Side-chain substitutions in a minibinder against a SWIM-type domain protein

The target is a SWIM-type domain-containing protein from the archaeal order Methanomicrobiales. Its site combines aromatic and aliphatic side chains from strands, loops and helices with several acidic residues. Every effect on binding described here is predicted from computed structures, and none has been measured.

Target sequence: MDVTGFFTRLQEEGELTPFLRDEIIRIFGDRGRKALKALDERRVKKYRDFFVVVGTSDEYIVEDEFCSCPVYLYRGGGCWHVLAVKIAALTGDFEEYDLWYQDSWNAGSPADKQYLS

Starting binder: RHKRLMMILIKAPKRERDIAEAGRMSEDEILRDVRDFVVRQYRENGVTDEREIREDADIIMELVTRLVRKRLARQ

Structure prediction before any mutation:
């Protein structure tokens, strides 16, 4: 199945079935594997302004096709963070926070937001 | 360079929301104000390379433009 057909099917089903997980790996390869791992580890978060994907050492802002990661910024696309968010938006596999993202930096102790790379 | 981009990028959405809340500006005026704010942030952080400032501001404004249009579509 091609990329357009995959997202159409995913929207219709509303969840990741074993078949659709296999298709993600087949279509997207390593990006698909990374996206699935991030979804399974609850690394996709939705703030009031946009999505954020938690990496190993940094967090990356995702809005539509935009990502703040070096892959997007230097290669113009093809990062796994945008893919993970596209999937999450159709399946609901994200943690939602009723905060503006910048305020998550201000909400607790000043020292305590740690990046997971 | 990427670290500085992120430090300034996280400020731009709030600047945009504050201006939009004031209710005095069109979409284009808001985008120009936010871009001017971003350029000033770079200069206040000691960046003198005008190409770097322009390129990084363009990147940040990709995000801001998406956020402005999303808000307007909800209204």
């Amino acid at each position: 199945m091609d990329v357009t057909g995959f997202f159409t099917r995913l929207q219709e089903e509303g969840e990741l079935t074993p078949f659709l997980r296999d298709e993600i790996i087949r279509i997207f390869g390593d990006r698909g594997r990374k996206a699935l791992k991030a979804l399974d580890e609850r690394r996709v978060k939705k703030y009031r302004d946009f999505f954020v994907v938690v990496g190993t050492s940094d967090e990356y802002i995702v809005e539509d096709e935009f990502c703040s990661c070096p892959v997007y910024l230097y290669r113009g696309g093809g990062c796994w963070h945008v893919l993970a968010v596209k999937i999450a938006a159709l399946t609901g596999d994200f943690e939602e926070y009723d905060l503006w993202y910048q305020d998550s930096w201000n909400a607790g102790s000043p020292a305590d937001k740690q990046y997971l790379s | 360079r990427h670290k500085r981009l992120m430090m300034i990028l996280i400020k731009a959405p709030k600047r945009e929301r504050d201006i939009a809340e004031a209710g005095r500006m069109s979409e284009d005026e808001i985008l120009r104000d936010v871009r001017d704010f971003v350029v000033r942030q770079y200069r206040e952080n000691g960046v003198t390379d005008e190409r770097e400032i322009r390129e990084d501001a363009d990147i940040i404004m990709e995000l801001v433009t998406r956020l402005v249009r999303k808000r307007l579509a909800r209204q």

The binder meets the site with helices 1 and 3. Its L9, P13, L63 and L67 cover a hydrophobic patch formed by target F50, I61 and F66, while its R17 and K70 form salt bridges with target D49 and E63, respectively. Each mutant is made from, and compared with, the best design so far, called the template.

1. K70→E, in binder helix 3, makes predicted affinity fall sharply. The lysine pairs with target E63, and glutamate would put a negative charge beside that carboxylate. Repulsion in place of attraction is the likely cause, although the mutant has no reliable modelled pose in which to check it. K70 stays.

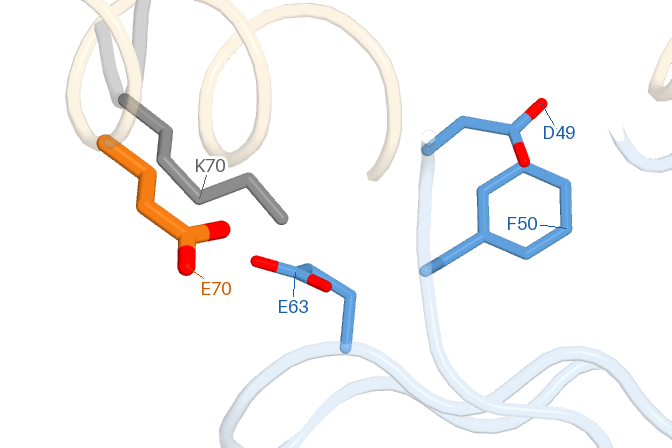
K70→E beside target D49, F50 and E63, with the old side chain gray, the new one orange and target residues blue. Dashes in these pictures mark polar contacts in a single prediction; the text follows the consensus of the predictions, so the two can differ.

2. H2→Y, near the start of helix 1, scores above the template. Tyrosine preserves histidine's hydrogen bond to the backbone of target S68 and its contact with P70, and adds packing against target S68 and L73. The larger ring probably covers more of this surface while still offering a polar group. This mutant becomes the template.

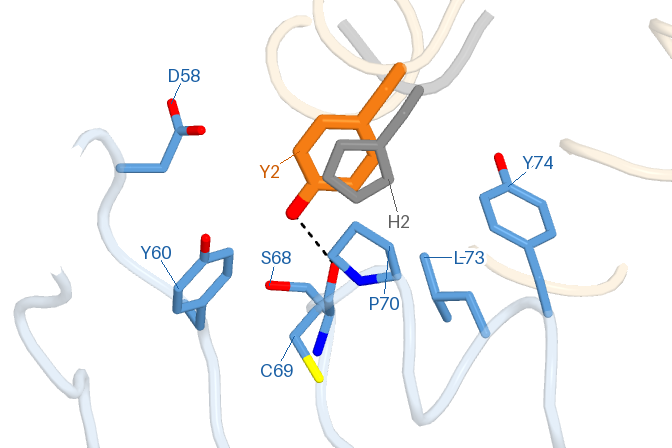
H2→Y with nearby target residues, including S68, P70 and L73.

3. P13→Y in helix 1 and E62→W in helix 3 are together computed to be strongly unfavorable. In the template, P13 rests on target F50, while E62 lies against target F66 and hydrogen-bonds to Y72. The mutant cannot be placed on the target with confidence. Two bulky rings may crowd the interface, but their effects cannot be separated, and neither is kept.

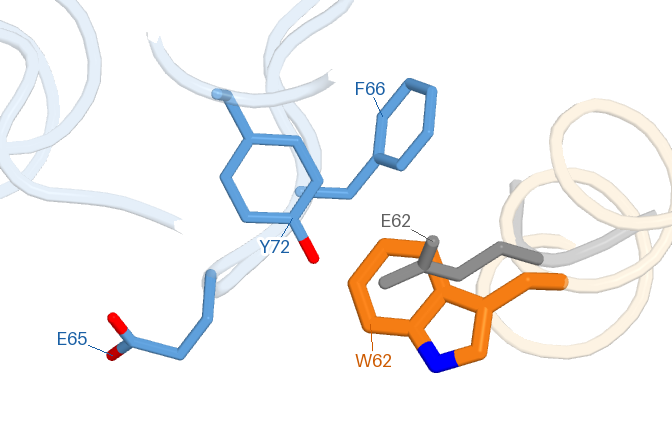
E62→W, laid onto the template's pose, near target E65, F66 and Y72.

4. With L9→M in helix 1, predicted affinity rises. Leucine contacts only target I61, whereas methionine also reaches F66 and S68. Its longer, flexible chain seems to follow the patch more closely, and the gain comes even though binder Y2 loses contact with target L73 and binder K14 with target Q102. M9 joins Y2 in the template.

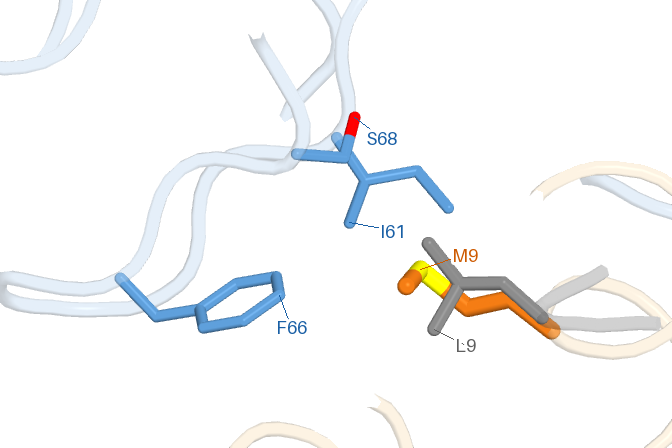
L9→M among target I61, F66 and S68.

5. E52→I, in helix 3, scores far below the template. Neither side chain has a lasting contact with the target, yet the pose shifts. Binder R71 gains target W100, but binder M9, R17 and I59 lose target I61, D49 and L73, respectively. The effect appears indirect, perhaps because a β-branched, nonpolar residue alters the helix or its packing. E52 is retained.

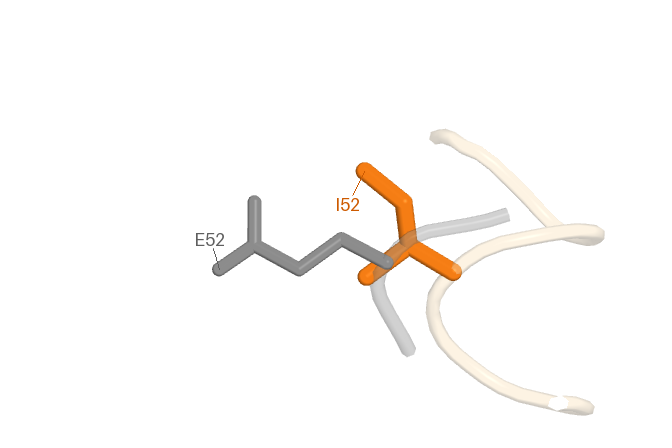
E52→I, with no target residue near enough to draw.

6. V38→I in helix 2 and R74→A in helix 3 are jointly computed to be favorable. Neither position engages the target consistently, before or after, so contacts do not explain the gain. Better internal packing from isoleucine and alanine's preference for helices are both possibilities, but neither substitution can be credited alone. Both enter the template.

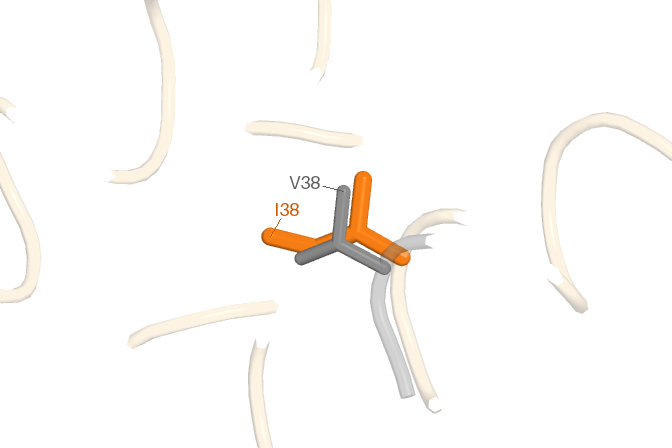
V38→I, with no target residue within drawing range.

7. Combining Y2→W in helix 1 with L67→I in helix 3 makes predicted affinity fall steeply. Tryptophan lies against target P70 and L73 but lacks the hydrogen bond to S68. Isoleucine, which branches closer to the backbone than leucine, keeps target E63 but loses F50. The salt bridge from binder R17 to target D49 also disappears, although binder K70 gains one with target D64. Either substitution could be responsible, and both are dropped.

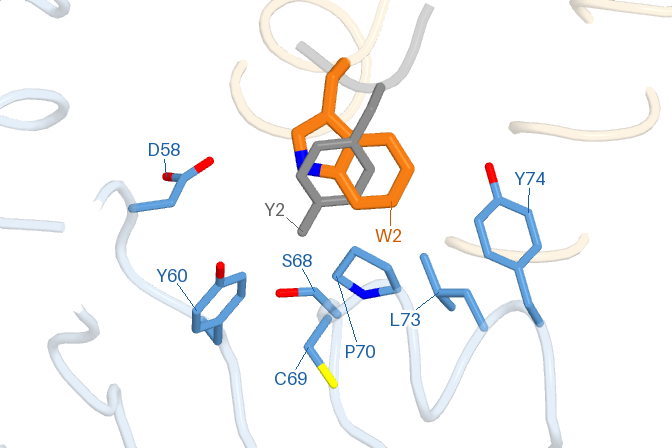
Y2→W with neighboring target residues, including S68, P70 and L73.

8. L63→A, in helix 3, is computed to be highly unfavorable. This leucine sits at the center of the interface, touching target F50, I61, E63 and F66. With alanine, no dependable binding pose emerges. A methyl group is presumably too small to fill the space between those side chains, and the template keeps L63.

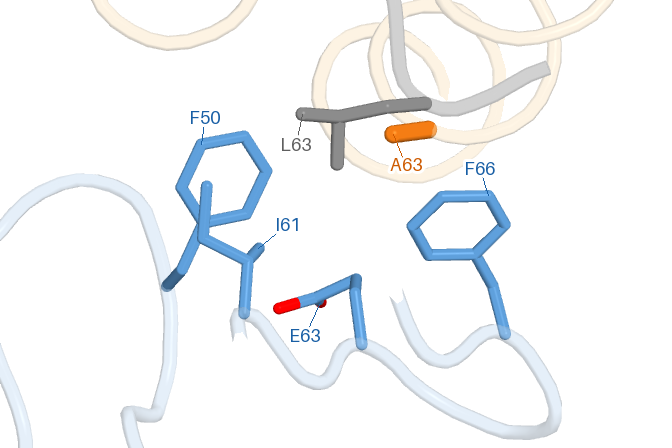
L63→A amid target F50, I61, E63 and F66.

9. The helix 3 mutant E62→Y scores far below the template. Tyrosine still lies against target F66, but the hydrogen bond to target Y72 is gone. One turn along the helix, binder R66 loses target E63 and F66, and binder K70 gives up a hydrogen bond to the backbone of target D49. Despite the aromatic surroundings, a slender hydrogen-bond acceptor seems to fit better than another ring. E62 remains.

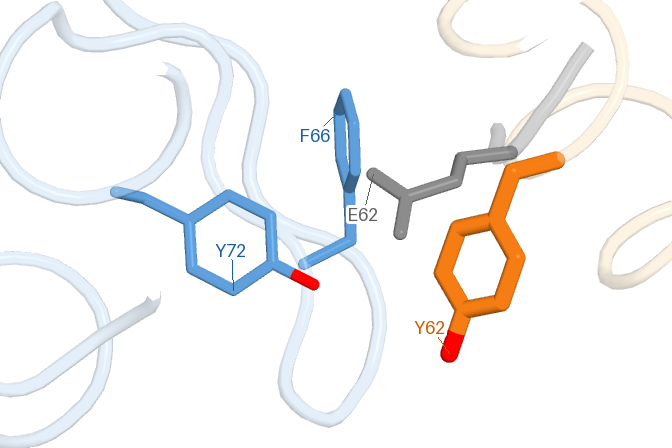
E62→Y next to target F66 and Y72.

10. With K70→H in helix 3, predicted affinity falls a long way. Histidine packs against target E63 and hydrogen-bonds to it and D64, replacing lysine's salt bridge to E63 and hydrogen bond to the D49 backbone. Histidine is shorter and mostly uncharged at neutral pH. Taken with the glutamate mutant, this suggests that the acidic cluster prefers a positive charge on a long side chain. Lysine is kept.

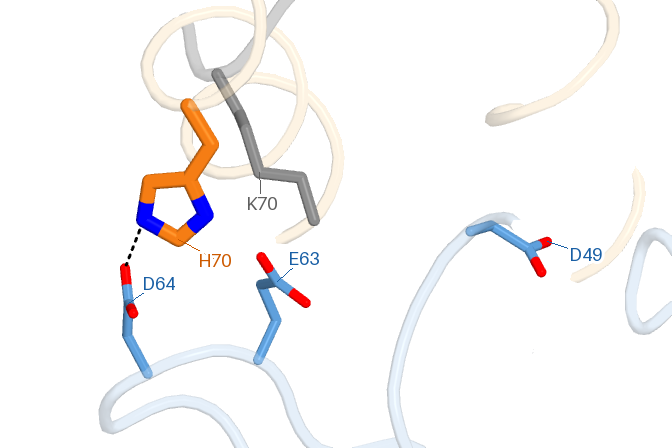
K70→H facing target D49, E63 and D64.

11. P13→V, in helix 1, is computed to be unfavorable. Valine touches target F50 as proline does, but binder M9 loses target I61 and binder L63 loses F50. Although proline usually disrupts helices, here its compact ring or the local backbone shape may help its neighbors settle onto the patch. P13 stays.

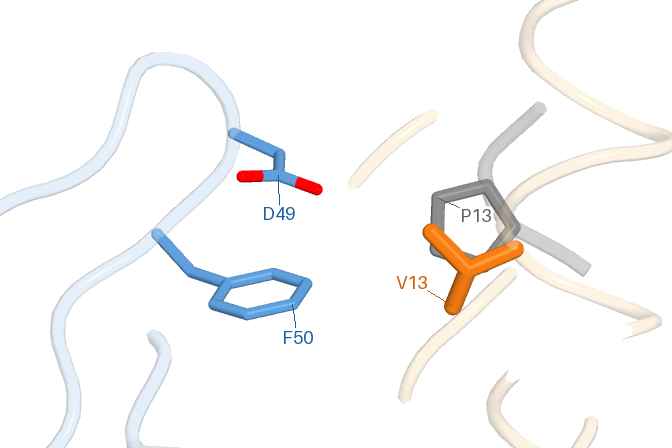
P13→V beside target D49 and F50.

12. Y2→H and P13→L, both in helix 1, together score below the template. Histidine keeps the bond to the backbone of target S68 and touches Y60 and P70, while leucine meets target F50. Binder L5 and M6 gain contacts, but M9 again loses target I61 and L63 loses target F50. The resemblance to the valine mutant suggests a cost of replacing proline, though this pair does not isolate it. Neither substitution is adopted.

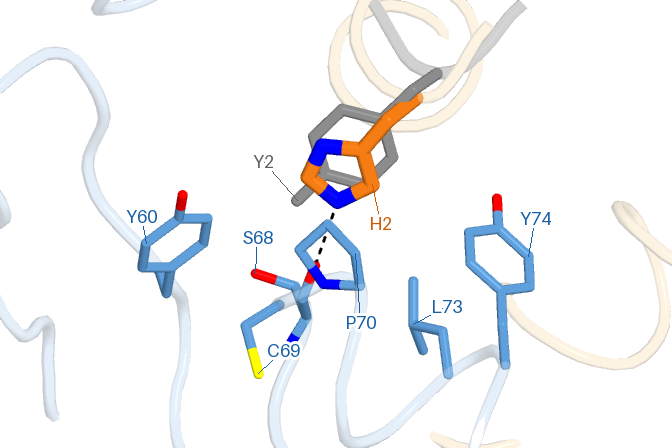
Y2→H near target residues including Y60, S68 and P70.

13. K11→Y, in helix 1, makes predicted affinity fall. Lysine only grazes target Q102, whereas tyrosine packs against it. Binder K14 also gains Q102, and binder I59 gains target F66. These additions do not account for the decline, and they show that more contact need not mean a better prediction. The template is unchanged.

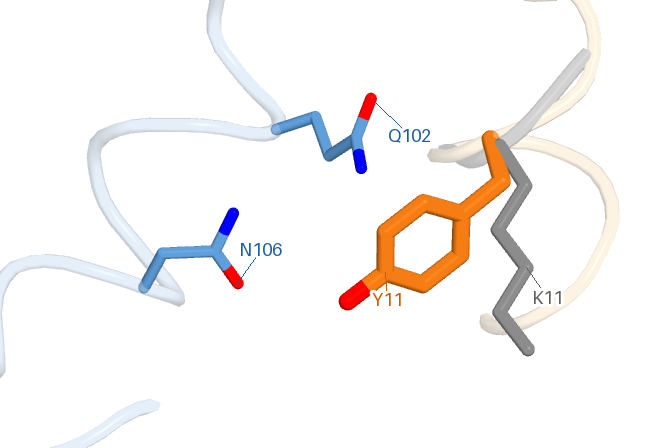
K11→Y alongside target Q102 and N106.

14. Y2→Q, in helix 1, is computed to be unfavorable. Glutamine preserves the hydrogen bond to the backbone of target S68 but no longer covers P70. Binder M6 also loses target S68, and binder K70 its bond to target D49. Aromatic rings pack well against proline, so tyrosine probably contributes through its ring as well as its hydrogen bond. Y2 is retained.

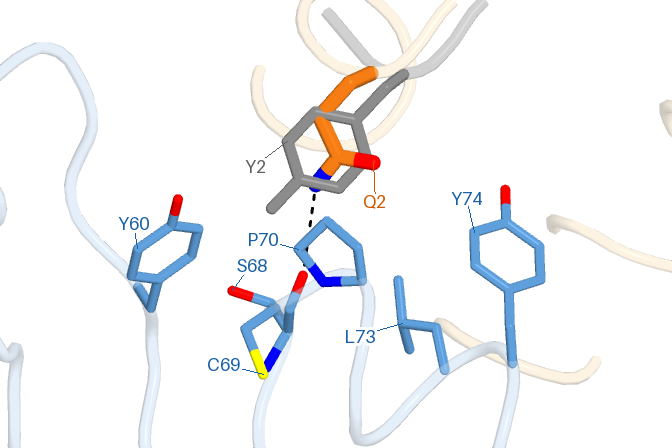
Y2→Q with surrounding target residues, including S68 and P70.

15. K11→L, in helix 1, scores about level with the template. Leucine, like lysine, merely brushes target Q102, and a new contact between binder K14 and that residue brings no clear benefit. The positive charge at position 11 appears dispensable, so its loss alone is unlikely to explain the tyrosine result. The template keeps K11.

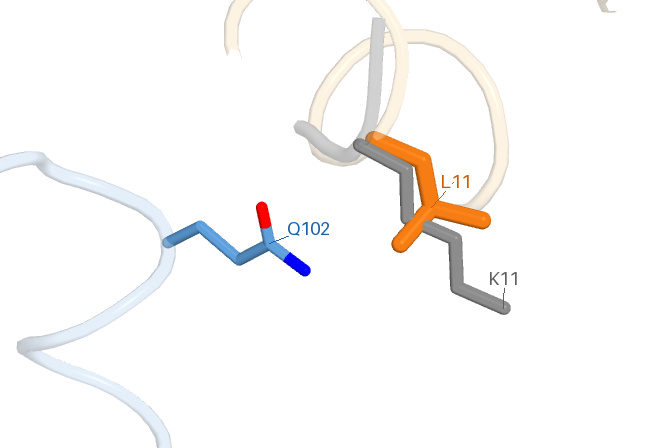
K11→L near target Q102.

16. When Y2→H is paired with I10→F in helix 1, predicted affinity falls sharply. Phenylalanine retains isoleucine's contacts with target Y101 and W105 and adds I61 and Y115. Histidine, however, loses the hold on target S68 and P70, and binder L63 loses target F50 and E63. The larger ring at position 10 might displace its neighbors, but the change at position 2 could equally be responsible. Both are discarded.

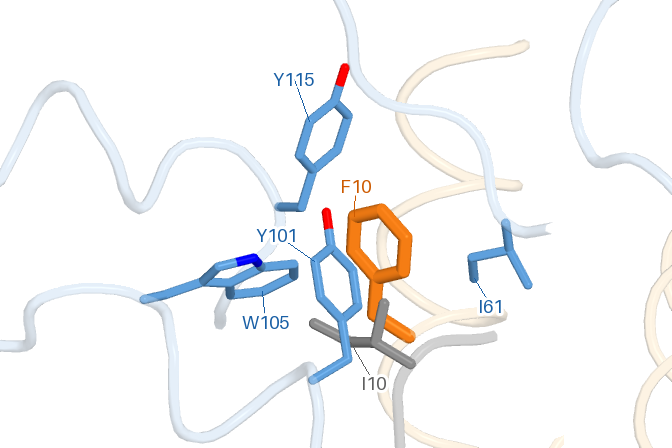
I10→F among target I61, Y101, W105 and Y115.

17. Y2→H alone, in helix 1, scores far below the template. Histidine only skims target D58 and S68, with neither the backbone hydrogen bond nor the P70 contact, which probably explains the drop. This substitution is enough for a large loss, so mutant 16 says little about I10→F itself. The smaller loss in mutant 12, where histidine keeps both interactions, suggests that its fit depends on the rest of the helix. Y2 stays.

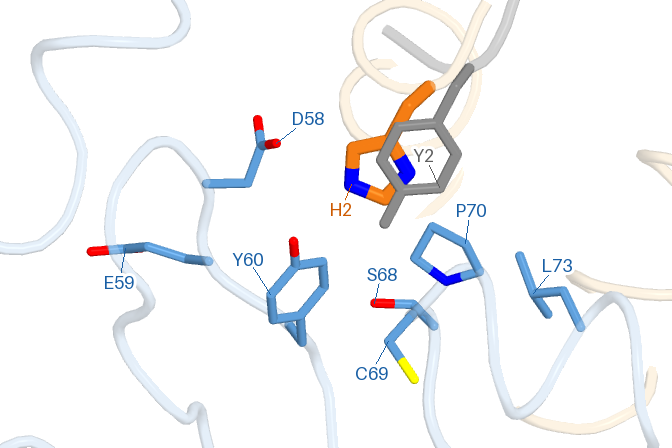
Y2→H with nearby target residues, including D58, S68 and P70.

The best design is mutant 6, which carries H2→Y, L9→M, V38→I and R74→A. It scores far above the starting binder, and its interface is predicted with confidence.

Final binder: RYKRLMMIMIKAPKRERDIAEAGRMSEDEILRDVRDFIVRQYRENGVTDEREIREDADIIMELVTRLVRKRLAAQ

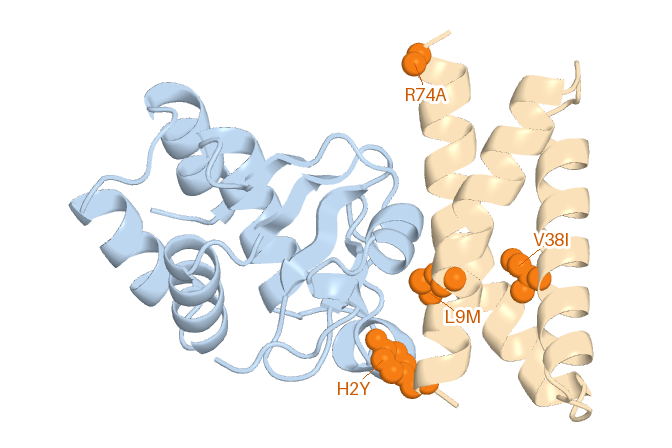
The final complex, with the target pale blue, the binder pale orange and side chains that differ from the start as orange spheres.

The predictions favor a binder that covers target F50, I61 and F66 with closely fitting nonpolar side chains: leucine at binder position 63, flexible methionine at 9 and compact proline at 13. Binder M6 and L67 extend this surface, and binder I10 meets target Y101 and W105, although none of these three is tested alone.

Around the patch, the predictions favor specific polar partners. Binder position 70 does best with a long, positive lysine facing target E63, position 62 with glutamate bonding to target Y72, and position 2 with tyrosine, which both bonds to the backbone of target S68 and covers P70. Binder R17 also keeps its modelled salt bridge to target D49.

The changes predicted to weaken binding include shrinking binder L63, reversing or removing the charge at 70, replacing Y2 or P13, and putting tyrosine at 11 or 62. Positions away from the interface also need care, since the computed results favor I38 and A74 as a pair and strongly disfavor isoleucine at 52.